# Side-chain preferences of an antibody Fv against an Acidobacteriota CSD protein

The surface covered on this CSD domain-containing protein from Acidobacteriota is a patch of β-strands bearing exposed phenylalanines, bordered by charged residues and a glycine-rich loop. The binder is an antibody Fv. All structures and outcomes here are computational predictions, and no effect on binding has been measured by experiment.

Target sequence: MALLKQGVGDKTSRPQQAGGATTDESGAEVSQEQTGSVVTYFEEKGFGFLRPDNGGRDVFFHISRLAEGQSTDLTPGAKVLFELGMDRTGKMAASSVRIAPPAPPAPATPPAA

Starting Fv: VH: EVQLQESGPSLVKPSQTLSLTCSVTGDSKTSYESSWIRKFPGNKLEYMGYINTNGNTFYHPSLKSRISITRDTSKNQYYLQLNSVTTEDTATYYCARDTLVYWGQGTSVTVSS VL: DIVLTQSPATLSVTPGDSVSLSCRASQSILFYFHWYQQKSHESPRLLIKYAEARLSGIPSRFSGSGSGTDFTLSINSVETEDFGMYFCQQGYDEPPTFGGGTKLEIK

Structure prediction before any mutation:
């Protein structure tokens, strides 16, 4: 019988998760910084969506979470760094977003691996 | 340009297994979430399921007992297997990528004796 | 499952007319709402993501609006290439679901 673990397994369908998170020493989840790009930013509404580079689902963000860069930089395709969190309704959202600089060209020095 | 192409049999007998392949070209081997969608006669669309970047799957509850979605990232291919088909599985089958942004041409499958 | 109800089922118009297509969700889906076009013998084409974000390459005569439960696709000055089926889709809860479609046809 499963009384103590009432884990019937079925939860409400949740927003799709964009990436992973880790826990700190207290067991609370701590999101790691990830790379991605802007899908869209609705300037008049103050929010938008990010696409993680790892290919996960889009992540909601509010402009108040933009830690570096300006809202005018949030054009479709713009590269960003972001951290995942949970909003007060339990849905995944970016807890921090910052504009990433263009990546430098990869060096042509493969290791002996 | 990313292109998707479905392939497989156009005619399958009832009780057999439908096996389809989605081949992706025009992109590096980066794994992305890939989905299967079918369109029944009468223009009704049904989301069948996905395989995400981590290899985890989601299946529509009505199909869960007989559907399998897998992939081969070295070939950039995604596979749909639908067991125990009936005439009600007659449809055009599509694969799609990037959260339904890129779609294949679709392949028509008829289930008939 | 979240049901999306599209109306009308068919719109018959003359090129140059402006039209609006409606899609209503059985519960709030916030902005997790998308519009697709499917012409005869073609695959679906994503037009608008998150209710209002037009994809690159989609003509500006297409626009989307709404949130929550009521969504609208507007086509300003329909062109002959616009005739076909239009589907809405929600991505709020799994499984994703589609509306039944609106057929836009020449009058």
């Amino acid at each position: 019988m499963a009384l103590l673990k009432q884990g019937v397994g079925d939860k409400t369908s949740r927003p799709q998760q964009a990436g992973g998170a880790t826990t700190d020493e207290s067991g609370a989840e701590v999101s790691q910084e990830q790379t991605g790009s802007v899908v869209t930013y609705f300037e008049e509404k103050g929010f938008g969506f990010l696409r993680p580079d790892n290919g996960g689902r889009d992540v909601f963000f509010h402009i108040s979470r933009l830690a570096e860069g300006q809202s005018t930089d949030l054009t479709p395709g713009a590269k960003v760094l972001f951290e995942l969190g949970m909003d007060r309704t339990g849905k995944m959202a970016a807890s921090s977003v910052r504009i990433a600089p263009p990546a430098p060209p990869a060096p042509a020095t493969p290791p002996a691996a | 340009e990313v292109q998707l192409q479905e392939s497989g049999p156009s005619l399958v007998k009832p009780s057999q297994t439908l096996s389809l392949t989605c081949s992706v070209t025009g992109d590096s081997k980066t794994s992305y979430e890939s989905s299967w969608i079918r369109k029944f006669p009468g223009n009704k669309l049904e989301y069948m399921g996905y395989i995400n970047t981590n290899g985890n799957t989601f299946y529509h509850p009505s199909l869960k007992s007989r559907i399998s979605i897998t992939r081969d990232t070295s070939k950039n291919q995604y596979y749909l297997q639908l067991n125990s088909v009936t005439t009600e599985d007659t449809a055009t089958y599509y694969c799609a990528r990037d959260t339904l942004v890129y779609w294949g041409q679709g392949t028509s499958v008829t289930v008939s004796s | 499952d979240i049901v999306l109800t599209q109306s009308p089922a068919t719109l018959s118009v003359t090129p140059g007319d402006s039209v609006s297509l409606s899609c209503r969700a059985s519960q709030s889906i916030l902005f997790y709402f998308h519009w697709y076009q499917q012409k005869s013998h073609e695959s679906p084409r994503l037009l608008i993501k998150y209710a209002e974000a037009r994809l690159s390459g989609i003509p500006s005569r297409f626009s989307g609006s709404g949130s929550g439960t009521d969504f609208t696709l507007s086509i300003n000055s329909v062109e002959t290439e616009d005739f076909g089926m239009y589907f809405c889709q929600q991505g709020y809860d799994e499984p994703p679901t589609f509306g039944g479609g609106t057929k836009l046809e020449i009058k």

Numbering is sequential along each chain. Binder residues are marked VH or VL, and all others belong to the target. Initially, VL covers the strand residues V39, T40, F42, F47 and F49 and forms salt bridges with K45, R57 and D58, while VH meets R51 and the loop from N54 to R57. Each step modifies the current lead, the best design so far, and is compared with it.

## VH against the R57 loop

Step 1 changes E to G at VH position 33, T to G at VH 53, and G to F at VL 91. The variant ranks far lower. VH E33 forms a salt bridge with R57, and VH T53 hydrogen-bonds to the N54 backbone and rests against G55. Glycine has no side chain for either role, though the variant cannot be placed reliably enough to confirm that explanation.

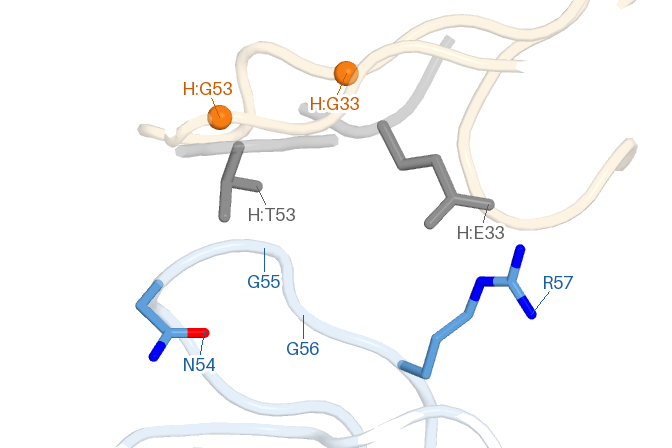
The glycine substitutions at VH 33 and 53, overlaid on the earlier pose near N54 to R57, with old side chains gray, new ones orange and target residues blue. Only one of the repeated predictions is pictured each time, with dashes for its possible hydrogen bonds; a bond that most other predictions lack is treated as absent in the text.

Step 2 introduces E to Y at VH 33, F to H at VL 31, and Y to W at VL 92, and comes out far behind in the prediction. VH Y33 lies against R57 but cannot pair with its charge. VL H31 still meets F47, and VL W92 touches K5 as well as K91. As the Fv shifts, VH Y50 leaves R57 and VH T53 leaves G55, suggesting a loosened hold on the loop.

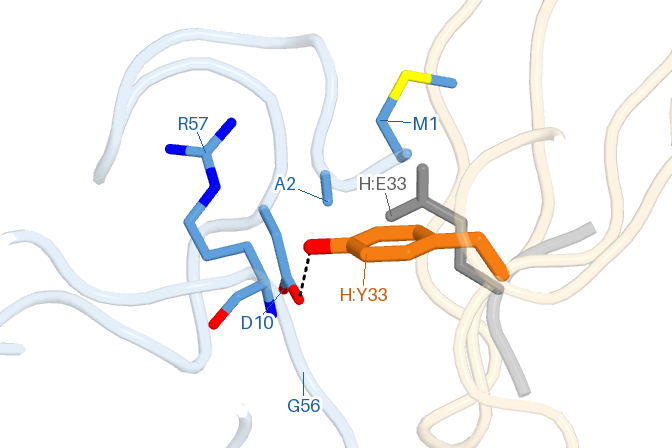
E to Y at VH 33 near G56 and R57, with the old binder overlaid on the new pose.

Step 3 combines E to Y at VH 33, F to Y at VH 58, and F to H at VL 31. It is expected to be a much weaker binder. No dependable pose emerges. VH F58 has no persistent contact to lose, and the missing acid at VH 33 is a plausible cause shared with the preceding steps.

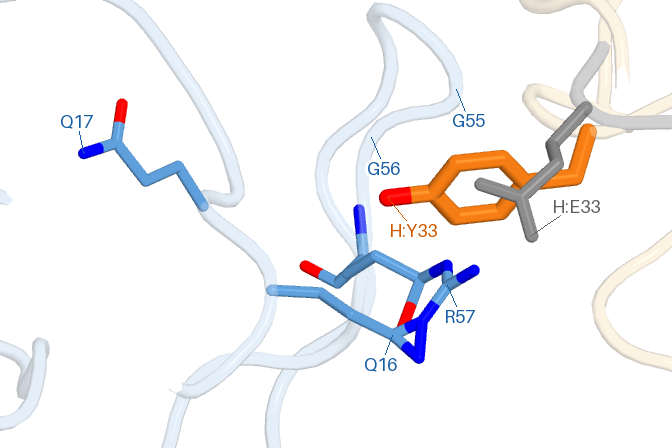
E to Y at VH 33, overlaid on the earlier pose beside G55, G56 and R57.

## VL over the aromatic strands

Step 4 makes three VL substitutions: Y to M at position 50, D to L at 93, and E to H at 94. The set is computed to be strongly unfavorable. In the current lead, VL Y50 contacts V39, F42 and F49 and hydrogen-bonds to D58, while VL E94 pairs with R57. The variant's placement is uncertain, but methionine offers neither ring nor hydroxyl, and histidine lacks the negative charge.

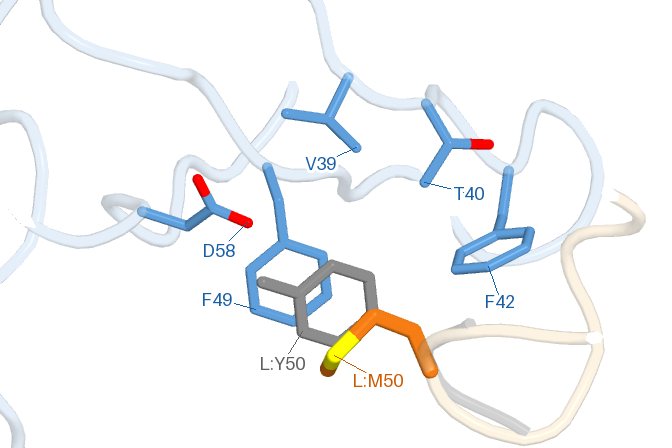
Y to M at VL 50, overlaid on the earlier pose among V39, F42, F49 and D58.

Step 5, with D to N at VH 98, F to P at VL 31, and Y to M at VL 92, ranks much lower. VH D98 only grazes R51, whereas VL F31 rests on F47 and VL Y92 on K91. Losing both rings may strip useful nonpolar contact, although the model finds no convincing arrangement to inspect.

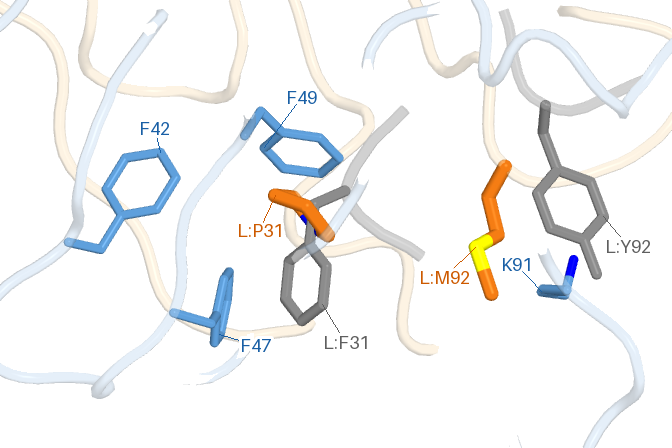
F to P at VL 31 and Y to M at VL 92, with F42, F47, F49 and K91.

Step 6 pairs Y to M at VL 50 with D to R at VL 93 and falls far behind in the prediction. Again the pose is unresolved. Because VL D93 makes no lasting contact, suspicion falls on the loss of the tyrosine, though the charge reversal could contribute.

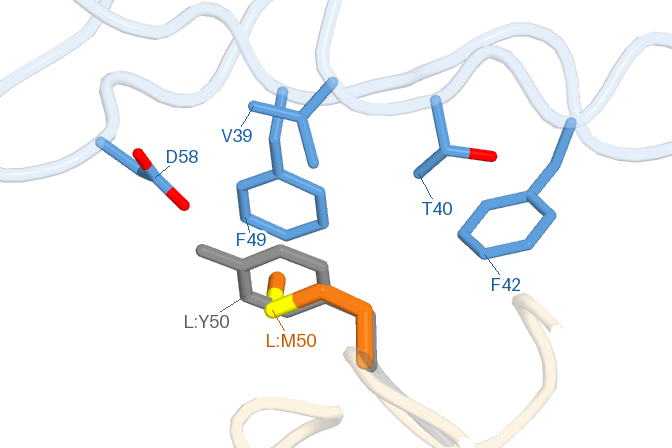
Y to M at VL 50, superimposed on the earlier pose near V39, T40, F42, F49 and D58.

Step 7 changes F to H at VL 31 and E to D at VL 94. The variant is expected to be a stronger binder and becomes the current lead. In a shifted pose, VL H31 keeps the contact with F47 and now also touches and hydrogen-bonds to K45. A ring that is both aromatic and polar plausibly suits this boundary between phenylalanine and lysine. The shorter VL D94 gives up the R57 salt bridge, and the two effects are not separated. The same histidine appears in steps 2 and 3, so it evidently cannot offset their other changes.

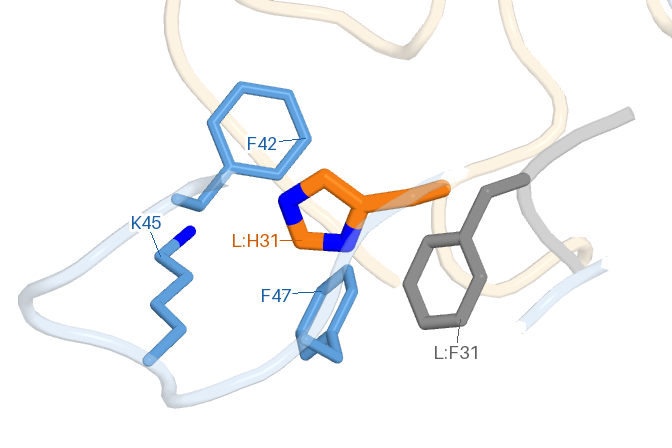
F to H at VL 31, beside F42, K45 and F47.

## Around R57 and D58

Step 8 applies E to D at VH 33, N to A at VH 52, and G to R at VL 91. The combination is computed to be highly unfavorable. The Fv moves, and VH D33 loses the salt bridge and packing that glutamate makes with R57, suggesting that reach matters as well as charge. VH 52 has no regular contact before or after. VL 91 goes from brushing A2 to brushing R57, bringing like charges together.

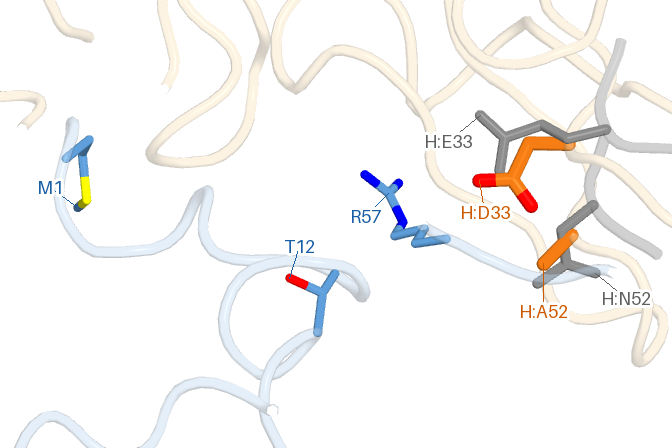
E to D at VH 33 and N to A at VH 52, with M1, T12 and R57.

In step 9, G to S at VL 91 and D to N at VL 94 rank far lower. VL S91 just reaches R57, and neither residue at VL 94 holds a stable contact. The pose shifts, however, and the untouched VH E33 loses its salt bridge with R57. Crowding or reduced negative charge near the arginine could be responsible.

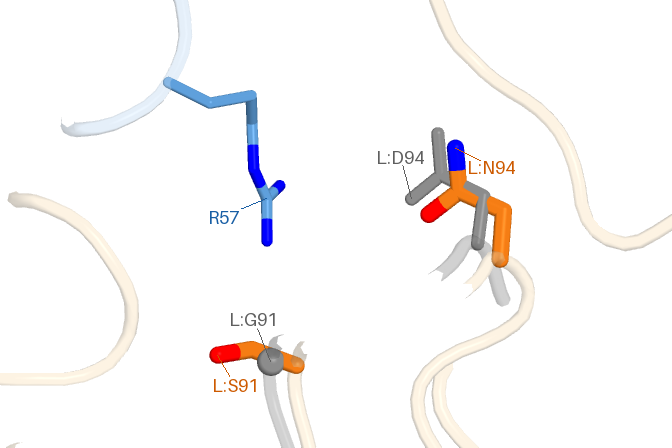
G to S at VL 91 and D to N at VL 94 near R57, with the old binder overlaid on the new pose.

Step 10 brings T to S at VH 53, Y to N at VL 50, and D back to E at VL 94, for a much weaker predicted binder. The model cannot settle on a pose. VH T53 touches G55 in the current lead, but the larger loss is probably VL Y50: asparagine can hydrogen-bond, yet is too small to span F42, F49 and D58.

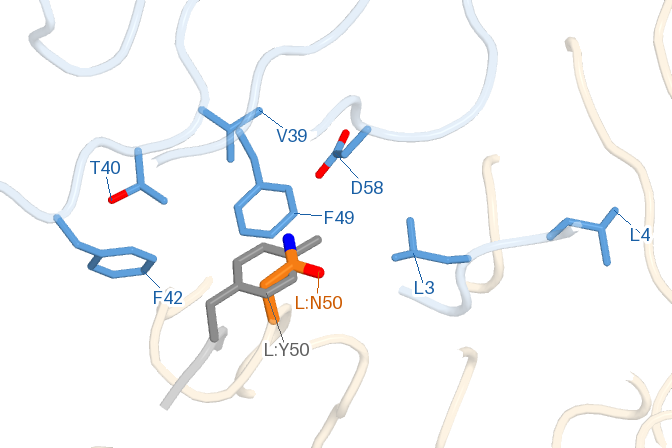
Y to N at VL 50, with F42, F49, D58 and neighboring target residues.

## VH CDR3 and the VL loops

Step 11 changes T to M at VH 99 and A to F at VL 53. It comes out about level in the prediction, and the current lead stays. With a shift in pose, VH 99 trades M1 for R57 and D58, while VL F53 adds V39 and P76 to the alanine's contacts with T40 and F42. The contacts do not explain why this wider coverage brings no gain.

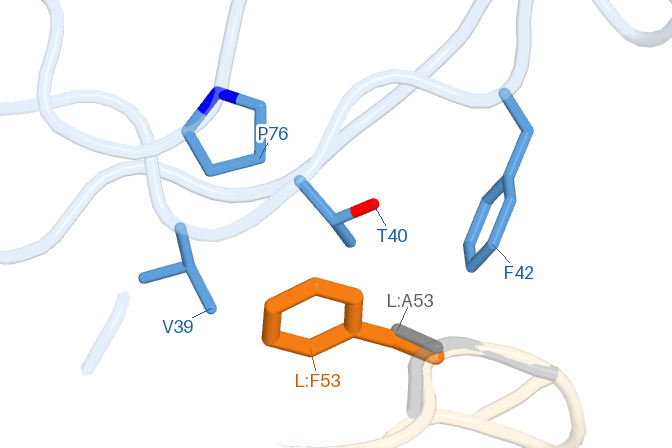
A to F at VL 53, with V39, T40, F42 and P76.

Step 12, Y to L at VH 32 with Y to D at VL 92, is computed to be very unfavorable. VH L32 loses the tyrosine's contact with G55. VL Y92 lies along K91 with a backbone hydrogen bond, whereas aspartate only skims K5, V8 and K91, so opposite charge seems a poor replacement for packing. The Fv repositions: VL H31 gains F60 but loses its K45 hydrogen bond, VL A53 leaves T40, and VH E33 no longer lies against R57.

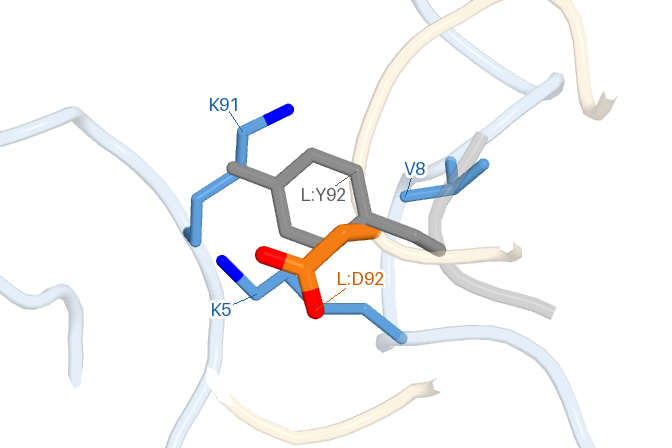
Y to D at VL 92, near K5, V8 and K91.

Step 13 introduces T to H at VH 99 and Y to T at VL 50, and ranks far lower. No trustworthy complex is obtained. VH T99 touches only M1, so the likelier cause is again VL 50, where threonine retains a hydroxyl without the ring's area or reach.

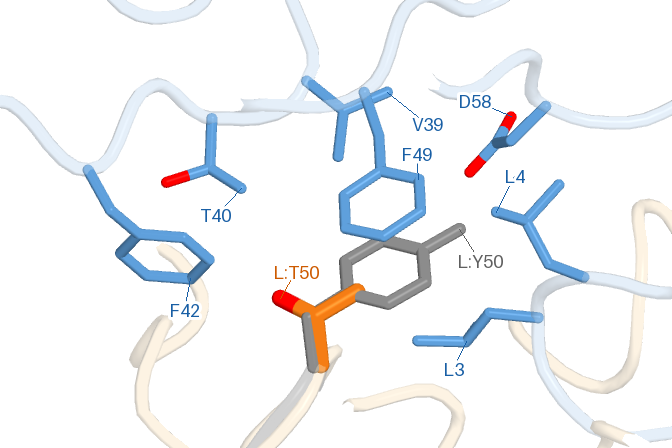
Y to T at VL 50, overlaid on the earlier pose near V39, F42, F49 and D58.

Step 14 combines T to S at VH 30, T to N at VH 99, and Y to R at VL 32. It comes out ahead in the prediction, and all three substitutions carry forward. VH 99 leaves M1 to nestle against R57 and D58, hydrogen-bonding to the G56 and D58 backbones and the D58 side chain. An amide, both donor and acceptor, suits such an exposed loop. In the adjusted pose, VH Y32 gains contact with N54 and a hydrogen bond to the D53 backbone, and VH E33 bonds backbone to backbone with G55. VL R32 keeps the contact with F49, and VH 30 still has no steady partner. The asparagine is the likeliest contributor, but it is not tested alone.

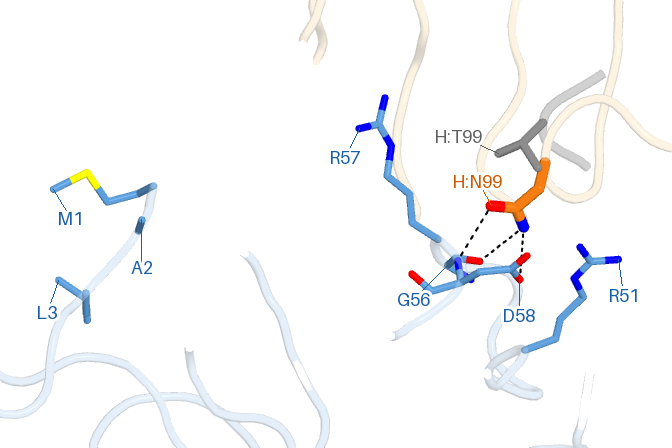
T to N at VH 99, with R51, G56, R57 and D58.

Step 15 changes E to R at VH 33 and N to R at VH 99. It is expected to be a far weaker binder. Its pose is indeterminate, but it replaces the R57 salt-bridge partner and the loop-bonding amide with bulky cations that probably repel R57.

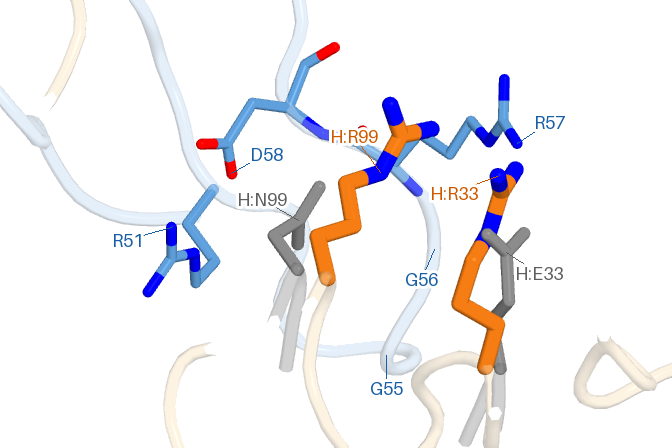
E to R at VH 33 and N to R at VH 99, overlaid on the earlier pose near R51 and G55 to D58.

## The interface as a whole

The best design is that of step 14, which ranks far higher than the start and has a confidently modelled interface. It carries VH S30 and N99 with VL H31, R32 and D94. In this model VL D94 does form a salt bridge with R57, and VL D93 forms one with K91.

Final Fv: VH: EVQLQESGPSLVKPSQTLSLTCSVTGDSKSSYESSWIRKFPGNKLEYMGYINTNGNTFYHPSLKSRISITRDTSKNQYYLQLNSVTTEDTATYYCARDNLVYWGQGTSVTVSS VL: DIVLTQSPATLSVTPGDSVSLSCRASQSILHRFHWYQQKSHESPRLLIKYAEARLSGIPSRFSGSGSGTDFTLSINSVETEDFGMYFCQQGYDDPPTFGGGTKLEIK

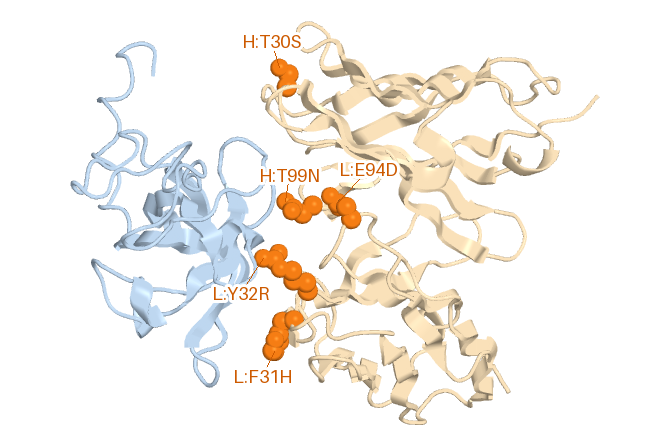
The final complex, with the target pale blue, the binder pale orange and side chains that differ from the start as orange spheres.

On the target's loop, the predictions favor glutamate at VH 33 and an acid at VL 94 facing R57, asparagine at VH 99 bonding to G56 and D58, and tyrosine at VH 32 along D53 to G55. Over the strands, they favor tyrosine at VL 50 bridging the hydrophobic patch and D58, histidine at VL 31 between F47 and K45, and tyrosine at VL 92 against K91. Arginine at VL 32 is compatible with F49.

They argue against replacing VH E33 or VL Y50, enlarging VL G91, or adding positive charge near R57, while extra hydrophobic bulk at VH 99 and VL 53 together shows no benefit. Since every step changes several residues, each positional preference remains an inference.